# Shaping a nanobody around a target tryptophan

A tryptophan on a strand of the target lies where two nanobody loops meet, offering them a broad aromatic surface. The target is a virulence factor domain-containing protein from the Terrabacteria group. All structures and outcomes here are computed predictions, so experiments might show something different.

Target sequence: MASYQVMYWKHIPSQVKAWDGEAEAKRMLPDYFQAAIDAYAMKDGSTDMDAYLEGWRWGPVEERAGGPQEVVGSLVEELTAANPRSRLLDPKPE

Starting nanobody: QVQLQESGGGLVQAGGSLRLSCTTSGFTRNILLVSWFRQAPGEEREFVGAILVYLGRTDYADSVKGRFTISRDNAKNTFYLQMNSLKTEDTAVYYCAKLGIDQAGYGGRYTYYWGQGTQVTVSS

A model of the two together, with the target as the first chain:
Amino acid sequence: MASYQVMYWKHIPSQVKAWDGEAEAKRMLPDYFQAAIDAYAMKDGSTDMDAYLEGWRWGPVEERAGGPQEVVGSLVEELTAANPRSRLLDPKPE
Amino acid sequence: QVQLQESGGGLVQAGGSLRLSCTTSGFTRNILLVSWFRQAPGEEREFVGAILVYLGRTDYADSVKGRFTISRDNAKNTFYLQMNSLKTEDTAVYYCAKLGIDQAGYGGRYTYYWGQGTQVTVSS
């Protein structure tokens, strides 16, 4: 059983971390997630540094069966499947 | 571990130019923002400028706009502060500082990692 959190910029995930006391794992999502964050920041007027920085947040702590490395791997797969490149880079997602 | 090391400081005549370097070592993919600050004797540390690593967007203090430029060299993990048209008021110790993505997620209560500083002295 490991604890985990997902890092977001507004609604877009960026990285995951998981831990079980003494062990920790972190993983960045595929590069197109960051490309989507950059594109949305430019489009929605988060153009100054303070506005952009305010968008970053850790989500809630949750738990999942498995060790930290297994949990981050499954989270990356799930988040990638839920957020294909075309969906994230769509000019006007609602 | 990420470590920051500034270099390129020195003595320069007013109106001259100098380029500072901030070299990062270790794993750097988590770097979100690199900032330059300066501190003159008896003064508080003052923001000079910053670059958002992913957006490439820069921002500068009004006192240096048009004279200072921040840039980066991805191949060397090095960030530069190009200082032109230097004034005696620019005399200070210059620091680079880094903010990681994981640190940014704590709602603006982030802590920079700081370099050791490099002295810039502008003589008239």

Numbering is sequential along each chain, with no antibody scheme applied. The tryptophan is target Trp56, initially touched by binder Leu32 in CDR1 and Ile101 and Ala104 in CDR3. Nearby, CDR2 covers the target's helical Met49 and Tyr52. Each trial makes swaps in the template, the best nanobody so far, and is compared with it.

## Trial 1: L52F + L99W

Per the model, L52F + L99W probably impairs recognition of the target severely. In the template, CDR2's Leu52 rests against target Met49 and Tyr52, while CDR3's Leu99 grazes target Leu53. Both swaps add aromatic bulk that could crowd this helical patch, but the variant cannot be placed reliably.

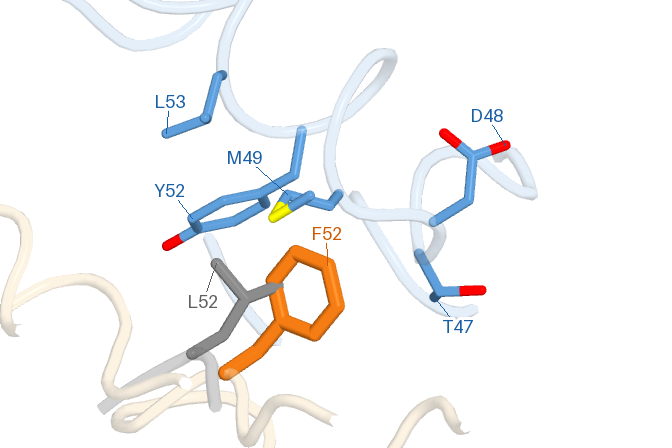
L52F, with the old side chain gray, the new one orange, and target residues including Met49, Tyr52 and Leu53 blue. These views use one predicted model apiece and draw its polar contacts as dashes; the text follows the consensus of the predictions, so the two can differ.

## Trial 2: L55E + L99W

The L55E + L99W variant is predicted to bind far less tightly than the template. Binder Leu55 in CDR2 lies against target Asp38 and Tyr52, so a glutamate could meet charge repulsion. However, the new geometry is uncertain, and L99W, shared with trial 1, could explain both setbacks.

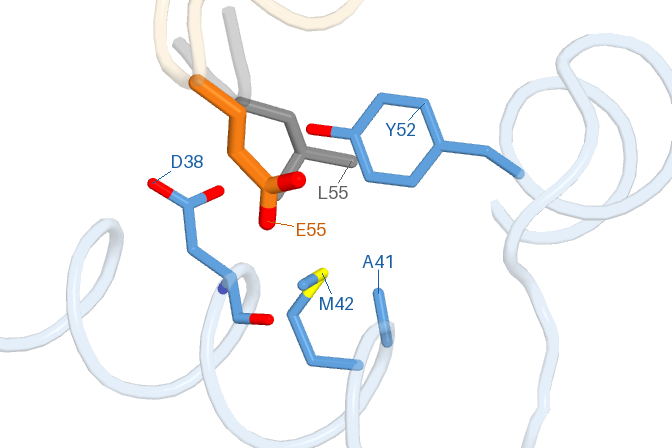
L55E laid onto the template's pose, near target Asp38, Ala41, Met42 and Tyr52.

## Trial 3: Y54V + R57I

Predicted binding after Y54V + R57I is much weaker. In the template's CDR2, Tyr54 leans on target Gln34, and Arg57 hydrogen-bonds to the backbone of target Thr47. No dependable complex emerges, but valine's shorter reach and isoleucine's lack of a side-chain donor are plausible costs.

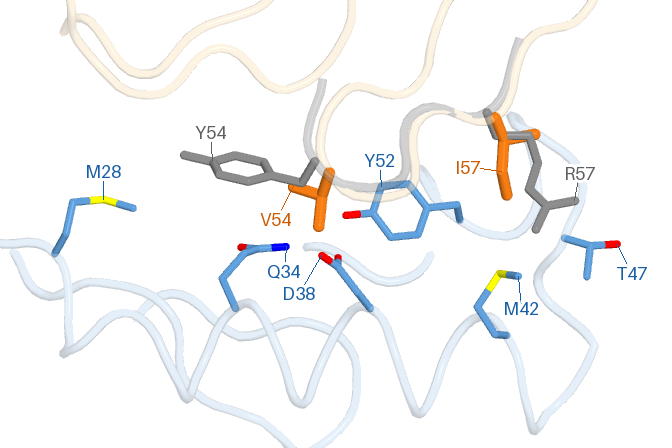
Y54V and R57I laid onto the template's pose, near target Gln34, Asp38 and Thr47.

## Trial 4: N30D + Y54H

With N30D + Y54H, the nanobody is expected to bind much like the template, which stays unchanged. Binder His54 preserves the contact with target Gln34, suggesting that another ring can serve. In CDR1, Asn30 only brushes target Gln15, whereas Asp30 settles against target Met28. Meanwhile, binder Ile101 loses contact with target Met7.

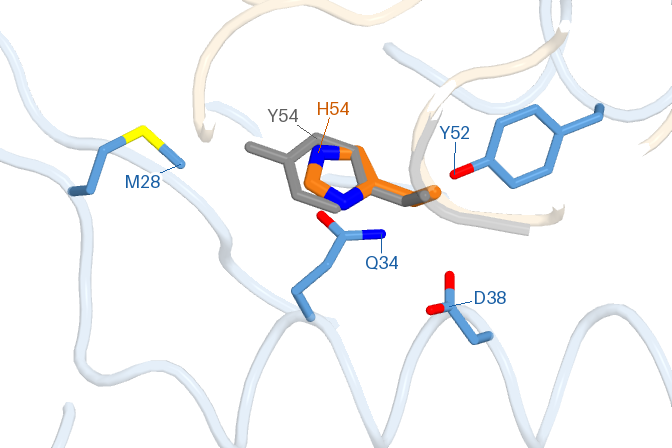
Y54H beside target Met28, Gln34, Asp38 and Tyr52.

## Trial 5: I101L + Y106D

Carrying I101L + Y106D, the modelled complex appears less stable than the template's. Binder Ile101 fits against target Met7 and Trp56, and binder Tyr106 against target Trp58. Altered branching or the loss of a ring could loosen CDR3's hold on these strands, although the variant's contacts remain unresolved.

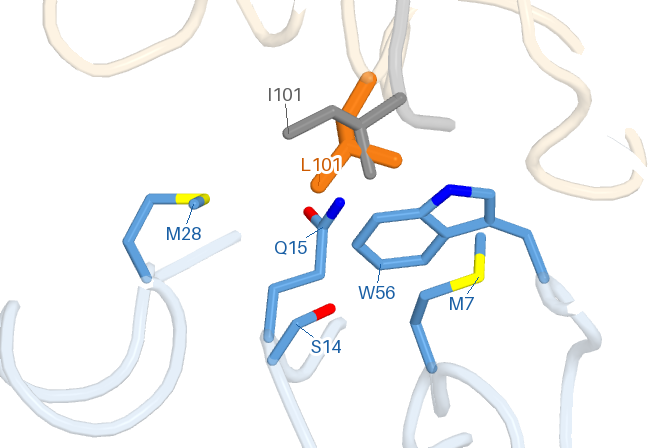
I101L among target Met7, Met28 and Trp56.

## Trial 6: L33K + I101K

The L33K + I101K variant probably binds better, according to the prediction, and becomes the template. Binder Lys33 keeps leucine's contact with target Met49 and adds target Leu53. Binder Lys101 retains target Trp56, trades Met7 for Met28, and hydrogen-bonds to target Ser14 and Gln34.

Lysine pairs a hydrocarbon stem with a charged tip, which may suit a greasy surface bordered by polar groups. Neither swap is tested separately, so the gain belongs to the pair.

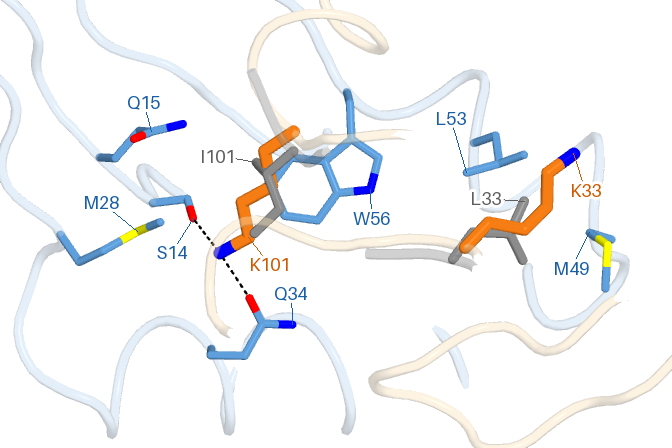
L33K and I101K with target Ser14, Gln34, Met49, Leu53 and Trp56.

## Trial 7: K101Y + Y110L

Per the model, K101Y + Y110L probably does great harm to recognition. A rigid tyrosine may be unable to reproduce binder Lys101's hydrogen bonds to target Ser14 and Gln34. Binder Tyr110 has no lasting target contact but could support CDR3. Without a trustworthy structure, either explanation remains open.

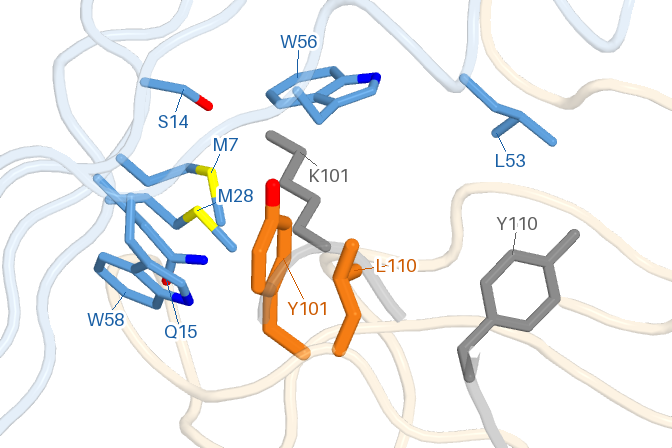
K101Y and Y110L laid onto the template's pose, with target Ser14, Leu53 and Trp56.

## Trial 8: I51W + R57Y

As computed, the I51W + R57Y variant may well bind far less tightly than the template. Binder Ile51 skims target Met49, and binder Arg57 now only brushes target Thr47, Asp48 and Met49. Such light contacts do not explain the loss. Two large rings might distort CDR2, but their placement is uncertain.

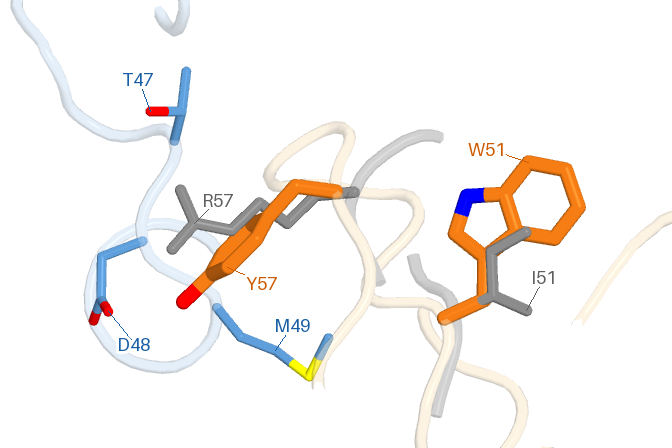
I51W and R57Y laid onto the template's pose, beside target Thr47, Asp48 and Met49.

## Trial 9: R57H + D102I

Computed binding after R57H + D102I is much weaker. Binder Asp102 forms a salt bridge with target Lys26 and meets target Trp58 through packing and a backbone hydrogen bond. Isoleucine cannot supply the charge, a likely cost. Replacing the lightly engaged binder Arg57 may also matter, and the model finds no convincing arrangement.

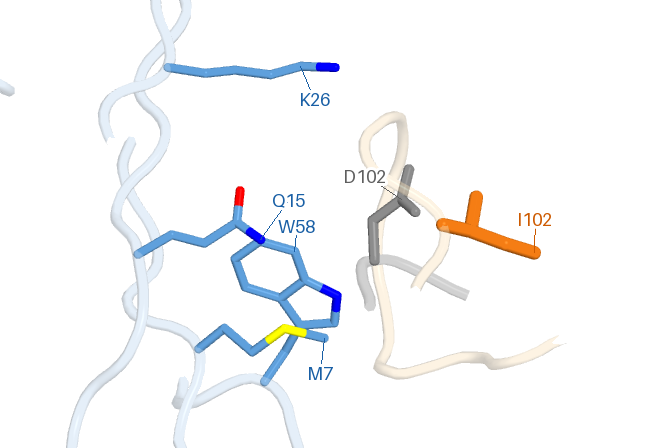
D102I near target Gln15, Lys26 and Trp58.

## Trial 10: F27L + Y106F

With F27L + Y106F, the nanobody is expected to bind more loosely. Binder Phe106 still rests on target Trp58 but lacks tyrosine's hydroxyl, and the hydrogen bond to target Lys17 disappears. Binder Asp102 also loses its backbone bond to target Trp58. In CDR1, Leu27 gives up phenylalanine's faint contact with target Met28, so the hydroxyl is only one possible cause.

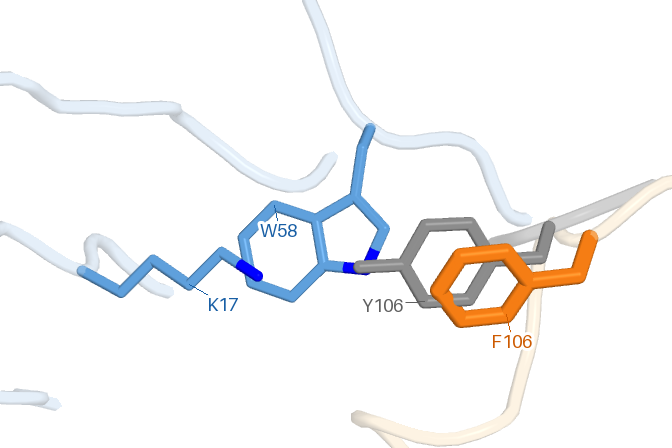
Y106F beside target Lys17 and Trp58.

## Trial 11: L32W + A50F

Carrying L32W + A50F, the predicted complex appears far less stable. Binder Leu32 already nestles against target Leu53 and Trp56, and binder Ala50 against target Met49. Large rings may overfill these occupied spaces, though there is no reliable structure to confirm it.

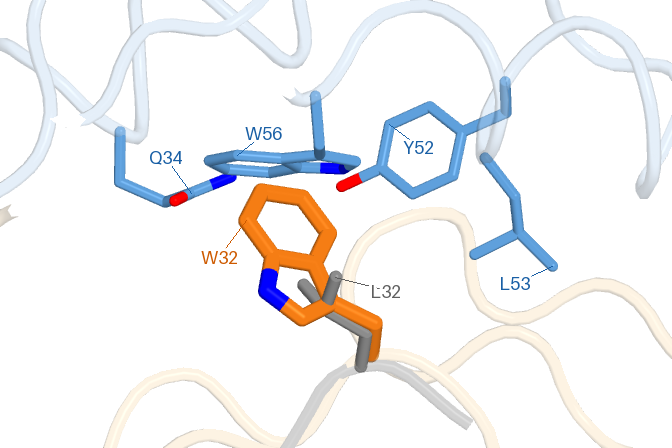
L32W laid onto the template's pose, near target Tyr52, Leu53 and Trp56.

## Trial 12: R29V + K33I

The R29V + K33I variant probably binds much worse, by the model's estimate. CDR1's Arg29 lies along target Met28, hydrogen-bonds to the target's Leu29 backbone and forms a salt bridge with target Asp31. Valine can make neither polar link. Isoleucine may also fit target Met49 and Leu53 less well than binder Lys33, but the new contacts cannot be established.

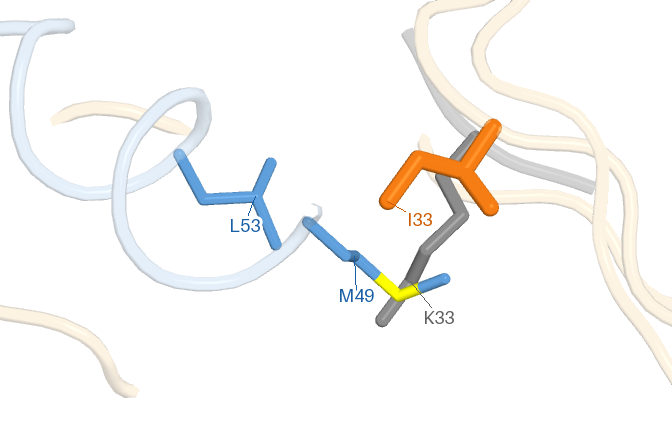
K33I beside target Met49 and Leu53.

## Trial 13: V34I + G105A

Per the model, V34I + G105A probably enhances recognition, and both swaps enter the template. Binder Gly105 hardly reaches target Met7, Trp56, Arg57 and Trp58, whereas Ala105 sits against them, suggesting that its methyl fills a small hollow. Binder position 34 makes no steady target contact before or after, but could act indirectly.

Elsewhere, binder Asn30 gains a hydrogen bond to target Gln15, while binder Arg29 and Asp102 lose theirs to target Leu29 and Trp58, respectively.

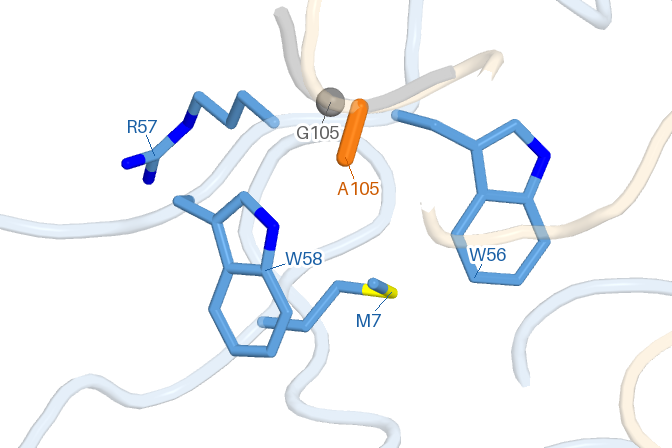
G105A among target Met7, Trp56, Arg57 and Trp58.

## Trial 14: R57T + T111P

The R57T + T111P variant is predicted to bind more tightly and becomes the template. Binder Arg57 only grazes target Thr47 and Met49, but the compact Thr57 hydrogen-bonds to the Thr47 backbone. Binder Arg29 also regains its bond to target Leu29. Binder position 111 remains without a steady target contact, though proline might help by stiffening CDR3.

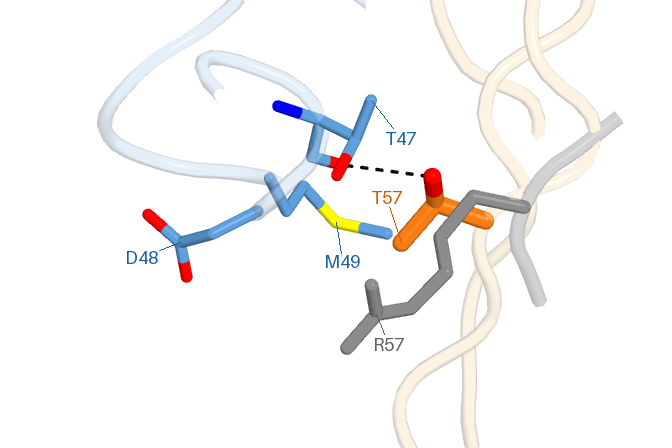
R57T beside target Thr47, Asp48 and Met49.

## Trial 15: Y54V + R109K

Modelled binding after Y54V + R109K is weaker. Binder Val54 loses tyrosine's contact with target Gln34 and merely skims target Asp38. In CDR3, Lys109 exchanges arginine's packing against target Leu53 for a salt bridge with target Glu54. Binder Arg29 also lets go of target Met28 and Leu29. The new charge pair apparently cannot repay these losses.

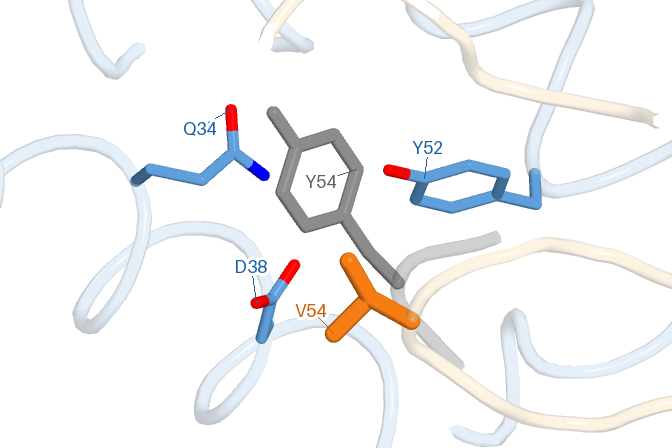
Y54V near target Gln34, Asp38 and Tyr52.

## Trial 16: Y106S + Y112D

With Y106S + Y112D, the nanobody is expected to bind more tightly, and both swaps are kept. Binder Ser106 hydrogen-bonds to target Trp58, replacing tyrosine's packing there and its bond to target Lys17. Binder Asp102 gains a hydrogen bond to target Gln15, while binder Ala104 leaves target Trp56.

Alongside trials 5 and 10, this suggests that a hydroxyl matters more than a ring at binder position 106. Neither Tyr112 nor Asp112 steadily touches the target, so direct contacts cannot explain any contribution from that swap.

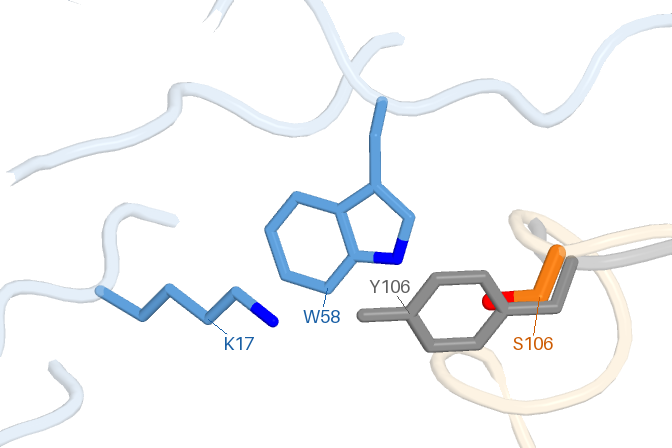
Y106S beside target Lys17 and Trp58.

## What this target wants from a binder

The best design carries L33K + V34I + R57T + I101K + G105A + Y106S + T111P + Y112D. It is predicted to bind far better than the start, with a confidently modelled interface.

Final sequence: QVQLQESGGGLVQAGGSLRLSCTTSGFTRNILKISWFRQAPGEEREFVGAILVYLGTTDYADSVKGRFTISRDNAKNTFYLQMNSLKTEDTAVYYCAKLGKDQAASGGRYPDYWGQGTQVTVSS

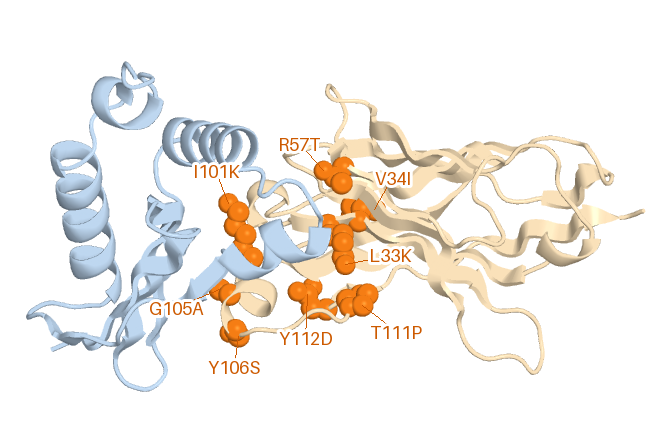
The whole final complex, with the target pale blue, the binder pale orange and side chains that differ from the start as orange spheres.

Around target Trp56 and Trp58, the predictions favor a CDR3 that combines close packing with polar links: a long, flexible donor at binder position 101, an acid at 102 facing target Lys26, a methyl at 105 and a small hydroxyl-bearing side chain at 106.

Over target Met49, Tyr52 and Leu53, they favor modest aliphatic shapes, supplied by binder Leu32, Ala50, Leu52, Leu55, Leu99 and the stem of Lys33. Around this patch, they favor binder Arg29 facing target Asp31, a ring at binder position 54 against target Gln34, and binder Thr57 bonding to the target backbone.

Designs fare poorly in the predictions when they put large rings on the helical patch or remove the charged ends of binder Arg29, Lys101 or Asp102. Because the swaps come in pairs, each preference for a single position remains an inference.